Design review: a minibinder against an Emcibacter NTF2 family protein

The target is a nuclear transport factor 2 (NTF2) family protein from Emcibacter, and the binder is a helical miniprotein of 66 residues.

Target sequence: MTIMTDKNLTETLVALEHRLLEAGATACAATFAELLHDDFVEIGKSGRRFVKSDFPEALSGPAPAVSLSDPELRPVTDTLALLLYTTTVTGRDGHIASQARRSSLWQLTDGRWQMIFHQGTPAGIT

Starting binder sequence: SMTVKELLEKFKEIMGPEAELYIEDILAYFGGNLDAEVKDEDYTVVAIIASGMSPRANLVRKLLEN

Folding the sequences together gives this model.
Amino acid sequence: MTIMTDKNLTETLVALEHRLLEAGATACAATFAELLHDDFVEIGKSGRRFVKSDFPEALSGPAPAVSLSDPELRPVTDTLALLLYTTTVTGRDGHIASQARRSSLWQLTDGRWQMIFHQGTPAGIT
Amino acid sequence: SMTVKELLEKFKEIMGPEAELYIEDILAYFGGNLDAEVKDEDYTVVAIIASGMSPRANLVRKLLEN
Repeated sequence: MTIMTDKNLTETLVALEHRLLEAGATACAATFAELLHDDFVEIGKSGRRFVKSDFPEALSGPAPAVSLSDPELRPVTDTLALLLYTTTVTGRDGHIASQARRSSLWQLTDGRWQMIFHQGTPAGIT
Repeated sequence: SMTVKELLEKFKEIMGPEAELYIEDILAYFGGNLDAEVKDEDYTVVAIIASGMSPRANLVRKLLEN
């Protein structure tokens, strides 16, 4: 039994993840305001906790390569979904500089999907 | 403009002890070159390495102010 159309929901949430990645690179604070739930929490690599009010500031210009791969959707309810994926940062020399495994919890509220939780964990690079 | 060495020194100051989690990846982004010039587009990459889609983007802004 599928709570929702899993393939369509995966594509939808991956597109929203891309919008957030681009917003972080293109200084679009309005995208964070739209896509983050008011109760949003992120746990950083150090264990530090961040909330939505920490997210007002613009960044300048895109980085050359941050890619999203291997998305996996875990529906929880009709209105709550976990998305797992990997991000890869490519260095100025073309080699992989950084990878992280990421989890995002998305909630459907009033017809809009908003992220309520995010955590990135470093993936090893040799 | 600042060098990668100066960027890393400021990053450690802003982040405190947790900077250690990111230093190797940030340096790898710059090809291991502490003397390289940091350009405007590089600050966004540093923020993504340190936090991704998180409010650590304020870190990039603080570095730019110096």

The site on the target combines a hydrophobic patch (L20, L21, F50, F55, L59), a polar stretch (E42, K45, S46, R48) and the strands and turn running from V89 to S98, which present R92. The starting binder meets it with helices 2, 3 and 4 and the loops between them. All structures and effects on binding described here come from computational prediction, and none has been measured.

1. The first mutant is E41Q, and its predicted binding is on par with that of the starting design. In binder helix 3, E41 only grazes target P62, whereas glutamine rests against it, and binder R61 gains a hydrogen bond to the backbone of target S60. These additions bring no clear benefit, so the starting sequence remains the working design.

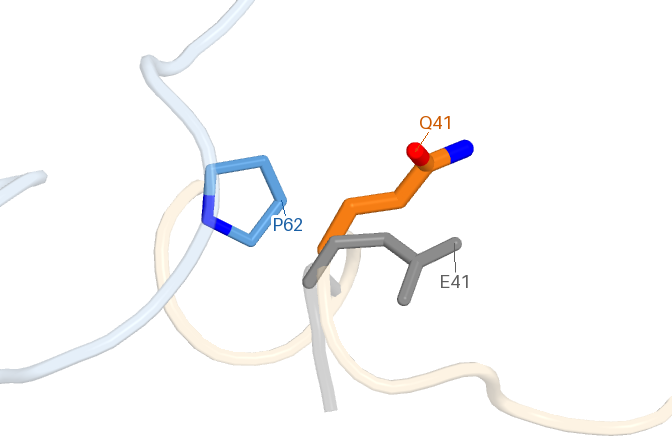
E41Q beside target P62, with the old side chain in gray, the new one in orange and the target's residues in blue. Here and below, any dashes link polar atoms that lie close in one sampled model; some don't hold up in repeat predictions, and the text doesn't count them.

2. Modelled engagement of the target strengthens with T44Y/I48G. In helix 3, threonine lay against target A25, while tyrosine reaches target G61 and P62 and hydrogen-bonds to the S60 backbone. Glycine gives up the isoleucine's contact with target V66. An aromatic ring plausibly suits a glycine-proline surface, but neither replacement is tested alone. Both are carried forward.

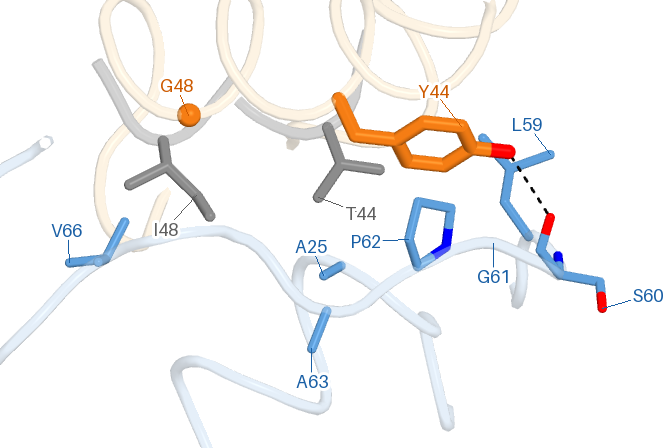
T44Y/I48G with target A25, V66 and the loop from L59 to A63.

3. Against the target, E18Q probably performs worse than the working design in the prediction. Glutamine at this helix 2 position keeps the hydrogen bond and packing with target S46, but a neutral amide cannot keep the salt bridge to target R48. The missing charge may account for the apparent decline, and binder E18 stays.

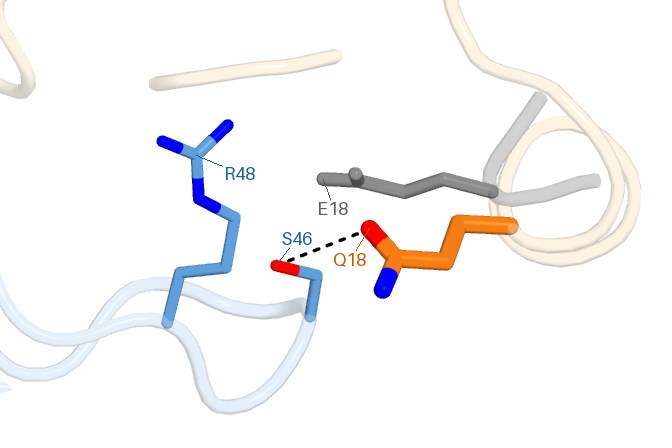
E18Q with target S46 and R48.

4. The predicted effect of F30R on binding is strongly unfavorable. Binder F30, in helix 2, lies against target R92, whereas the mutant cannot be placed on the target reliably. Putting a positive charge beside that arginine may cause repulsion, although there are no dependable new contacts to confirm it.

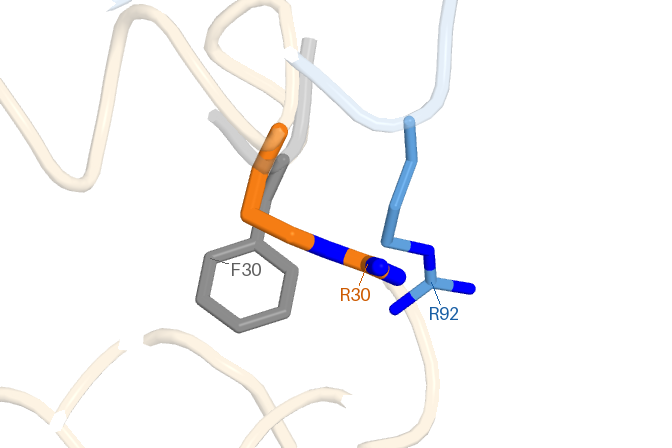
F30R laid onto the earlier design's pose, beside target R92.

5. With V45N, computed binding is stronger than that of the working design. Valine and asparagine at this helix 3 position both merely brush target A65 and V89, so the contacts do not explain the gain. The asparagine joins the working design.

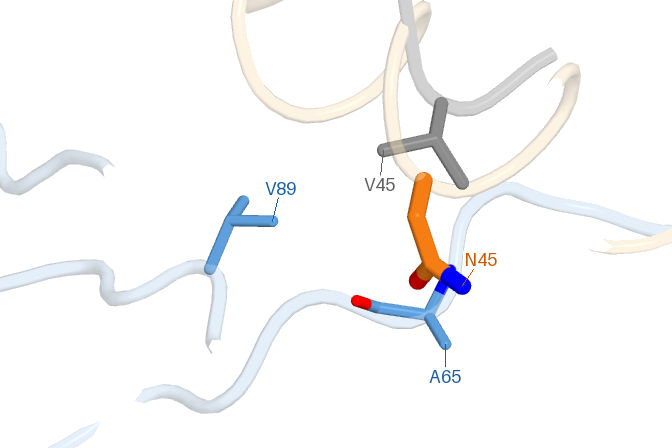
V45N with target A65 and V89.

6. Predicted engagement increases with A28K/G52S. Lysine in helix 2 keeps the alanine's contact with target A97. In the loop after helix 3, serine settles against target E42, which glycine hardly reached, while binder M53 loses contact with target L21. The added loop contact may help, but the two effects cannot be separated. Both replacements are kept.

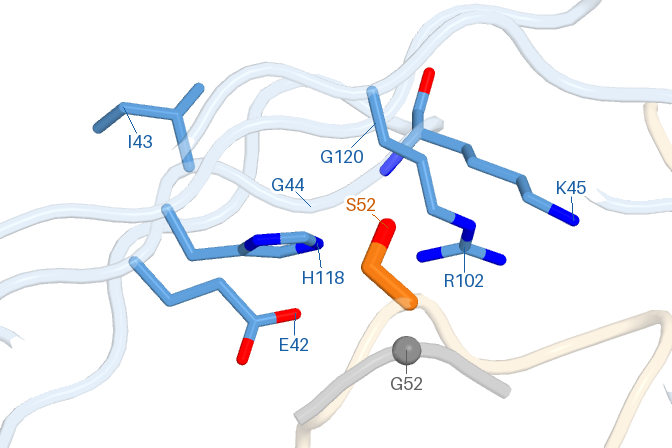
G52S among target E42 to K45, R102, H118 and G120.

7. E18Y/N45F is predicted to perform worse than the working design. Tyrosine still touches target S46 and R48, but lacks the glutamate's hydrogen bond and salt bridge. Binder N45 by now hydrogen-bonds to the backbone of target A65, and phenylalanine trades that bond for packing against target A65 and V89. Binder R56 and V60 also lose their holds on target L21 and L59, respectively. Aromatic bulk seems a poor exchange for these polar interactions.

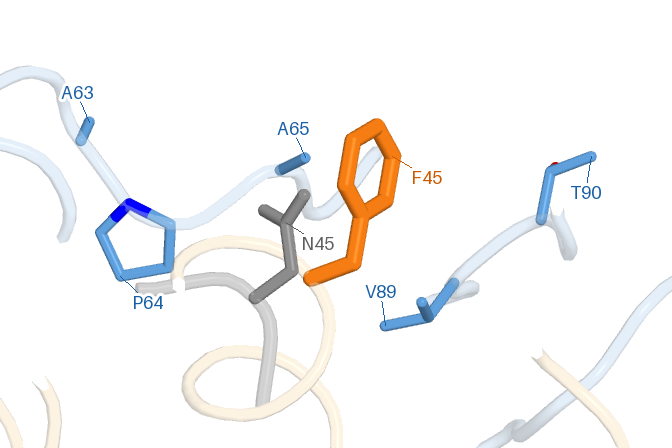
N45F with target A63, P64, A65, V89 and T90.

8. The computed effect of F30M on binding is unfavorable. Methionine scarcely reaches target R92, against which phenylalanine rested, and binder Y29 loses contact with target T90. Hydrophobic character alone appears insufficient here. The flat phenyl ring may both suit the arginine and steady the neighboring tyrosine.

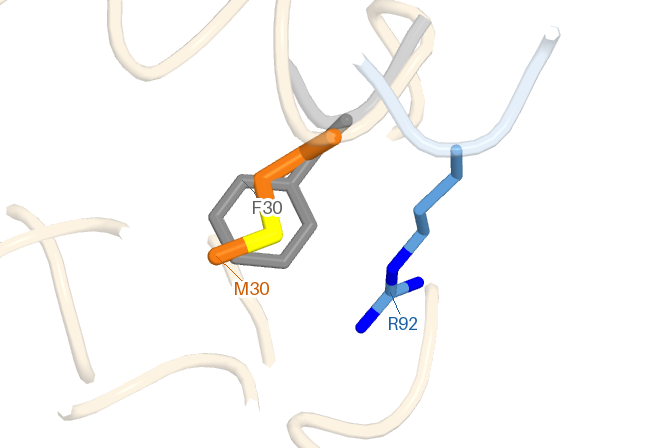
F30M beside target R92.

9. For F30V/R61Y, predicted binding is weaker than that of the working design. The short valine makes only glancing contact with target R92. In helix 4, tyrosine exchanges the arginine's salt bridge to target E57 for packing against target L59, which binder V60 no longer touches. Either replacement could be responsible.

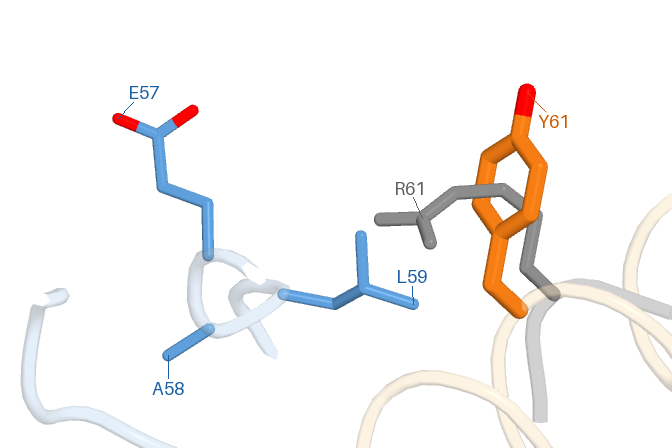
R61Y with target E57, A58 and L59.

10. Modelled engagement wanes with F30W/S52G. Despite its size, tryptophan only skims target R92, and glycine removes the serine's packing against target E42. Binder E37 loses its backbone hydrogen bond to target R92. A new salt bridge from binder E41 to that arginine and a contact from binder Y29 to target V89 evidently do not compensate.

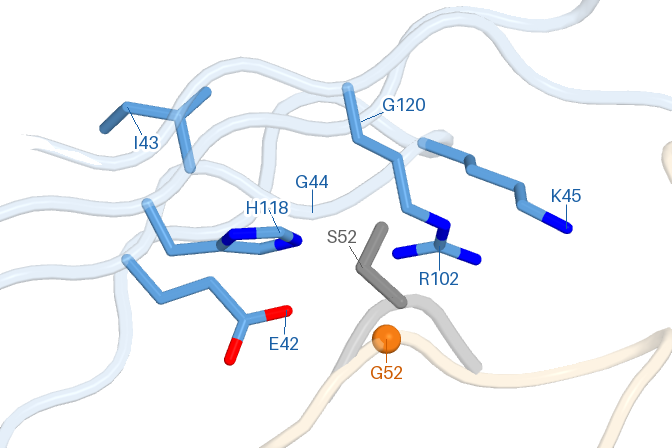
S52G among target E42 to K45, R102, H118 and G120.

11. Against the target, Y44K is expected to perform on par with the working design. Tyrosine spans target L59 to P62, whereas lysine lies against target P62 and A65 and forms a backbone-to-backbone hydrogen bond with the latter. Other contacts shift too: binder A47 reaches target P64, and binder N45 loses its bond to target A65. Gains and losses seem to balance, and the tyrosine stays.

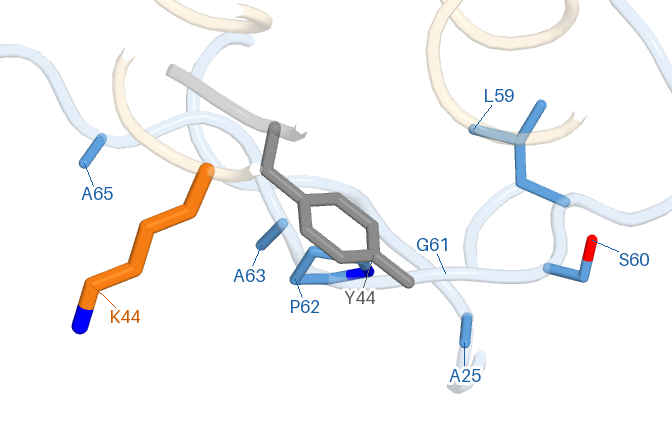
Y44K with target A25, A65 and the loop from L59 to A63.

12. F30M/A57L has an unfavorable effect on predicted binding. Methionine again loosens the contact with target R92, while leucine in helix 4 meets target G24 and F32 in place of the alanine's partner, target L59. Since F30M alone is already detrimental, this shows only that the leucine does not rescue it.

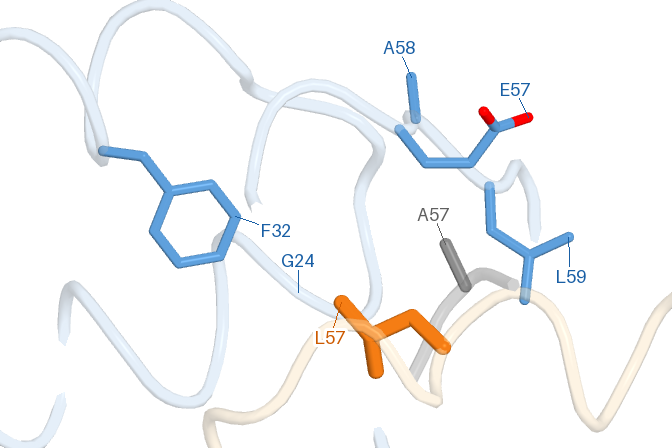
A57L with target G24, F32 and E57 to L59.

13. With Y29R/E37T, computed binding is far weaker than that of the working design. Binder Y29 in helix 2 lies along target T90, G91 and R92, and both it and binder loop residue E37 make backbone hydrogen bonds to that arginine. The mutant has no reliable placement. Swapping the ring for a positive charge near target R92 is a plausible cause, but E37T may contribute.

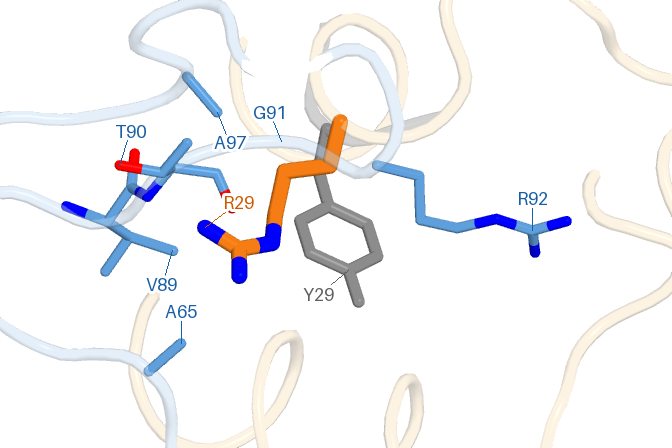
Y29R laid onto the earlier design's pose, with target A65, V89 to R92 and A97.

14. Predicted engagement weakens with E18L/E41I. Leucine still touches target S46 but loses the glutamate's hydrogen bond there and its salt bridge to target R48. Isoleucine closes onto target P62, and binder S54 gains a hydrogen bond to target E42. The decline fits the earlier replacements of binder E18, though the isoleucine's share is unknown.

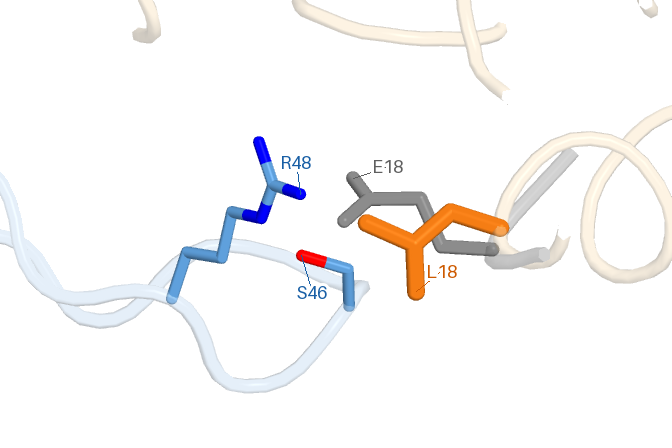
E18L with target S46 and R48.

15. G31A performs about as well as the working design in the prediction. In the loop after helix 2, the added methyl group meets target D93, which glycine only brushed, and binder S54 again hydrogen-bonds to target E42. With no clear advantage, the glycine is retained.

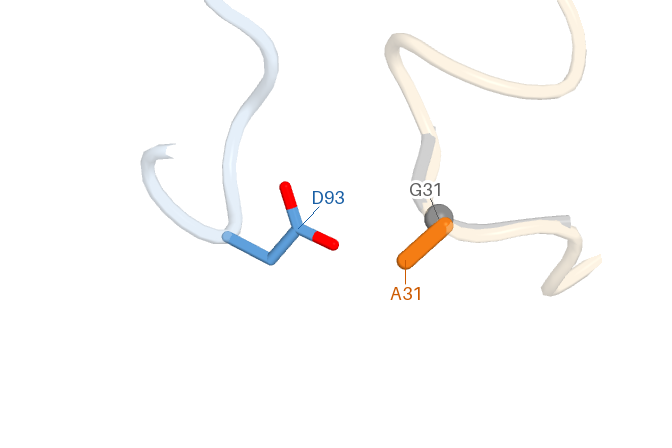
G31A beside target D93.

16. The modelled effect of P55N on binding is favorable. In the loop before helix 4, proline touched target F50 and F55, and asparagine keeps only the former. Nearby, binder S52 reaches target F50, binder S54 hydrogen-bonds to target E42 and binder A57 meets target P56, although binder R56 loses its bond to the target L21 backbone. Removing proline's constraint may let the loop settle more closely. The replacement is carried forward.

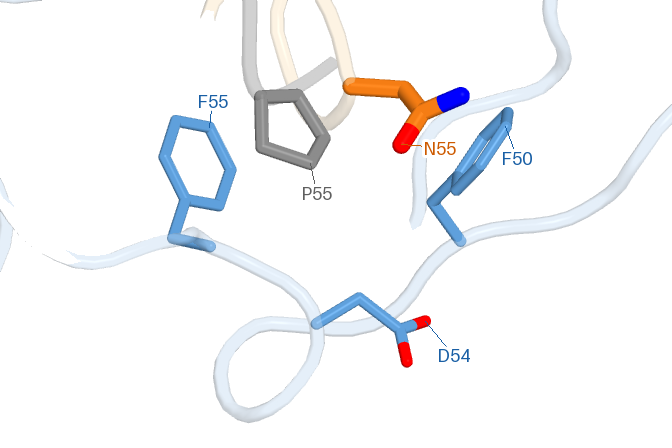
P55N with target F50, D54 and F55.

17. For R56M, predicted binding is weaker than that of the working design. Methionine in helix 4 removes a positive charge close to target R102 and packs against target G24, A25 and P64, all of which looks helpful. Binder Y44 does lose contact with target L59, but the contacts offer no clear explanation. The arginine stays.

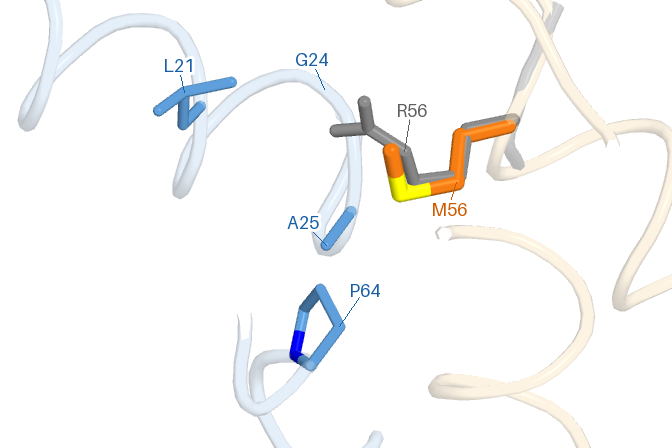
R56M with target L21, G24, A25 and P64.

18. Computed engagement intensifies with E41Q/G48V. Both original helix 3 residues made only marginal contact. Glutamine now rests on target P62 and hydrogen-bonds to the A63 backbone, while valine fits against target P64, V66 and V89 and makes a backbone hydrogen bond to target K45. Binder Y44 gains target A25 and P64 but loses its bond to target S60. E41Q was neutral on the starting design, which hints that the valine's hydrophobic packing matters, though the background has since changed. Both are kept.

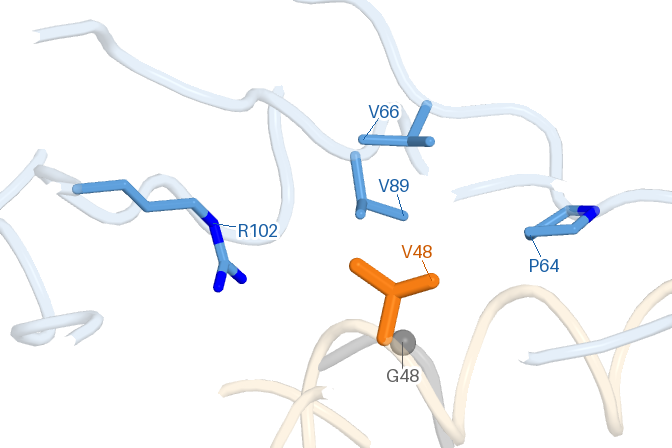
G48V with target P64, V66, V89 and R102.

19. Against the target, E18W is predicted to perform far worse than the working design. Tryptophan touches target S46 without the glutamate's hydrogen bond, binder N58 loses target P56, and binder Y44 regains its bond to target S60. The working design no longer shows a salt bridge to target R48, so that cannot be the loss here. The bulky ring may fit poorly, but the contacts do not fully explain so large a drop.

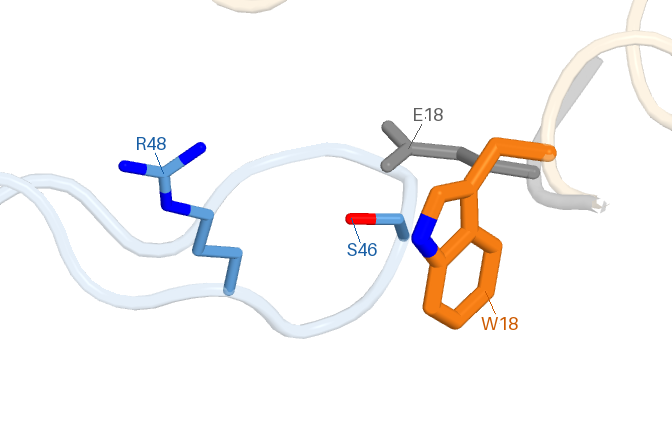
E18W with target S46 and R48.

The best design is mutant 18, which differs from the start by A28K/E41Q/T44Y/V45N/I48V/G52S/P55N. Its predicted binding is far better than that of the starting design, and its interface is modelled with confidence.

Final binder sequence: SMTVKELLEKFKEIMGPEAELYIEDILKYFGGNLDAEVKDQDYYNVAVIASSMSNRANLVRKLLEN

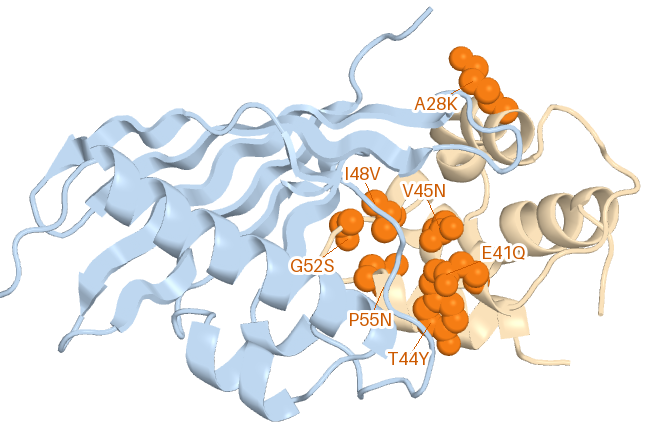
The whole final complex, with the target in pale blue, the binder in pale orange and the side chains that differ from the start as orange spheres.

On helix 2, the predictions favor tyrosine at binder position 29 and phenylalanine at 30, which meet target R92 alongside the backbone of binder E37 and a salt bridge from binder D42. They also favor glutamate at binder position 18, hydrogen-bonded to target S46. Every mutant that replaces it fares worse, though the glutamine result is uncertain.

On helix 3, the favored combination is binder Q41, Y44, N45 and V48 along the target loop from G61 to V66. The amides bond to its backbone, while the ring and the small branched side chain cover its nonpolar surface. Binder position 44 also tolerates lysine. In the following binder loop, the predictions favor small polar residues at 52, 54 and 55 near target E42 and F50, with binder M53, never varied, lying against target F40, F55, M115 and H118.

The predictions argue most strongly against tryptophan at binder position 18, arginine at 30 and the Y29R/E37T pair. They also disfavor methionine at binder positions 30 and 56, even though at 56 it adds packing and removes an apparent charge conflict.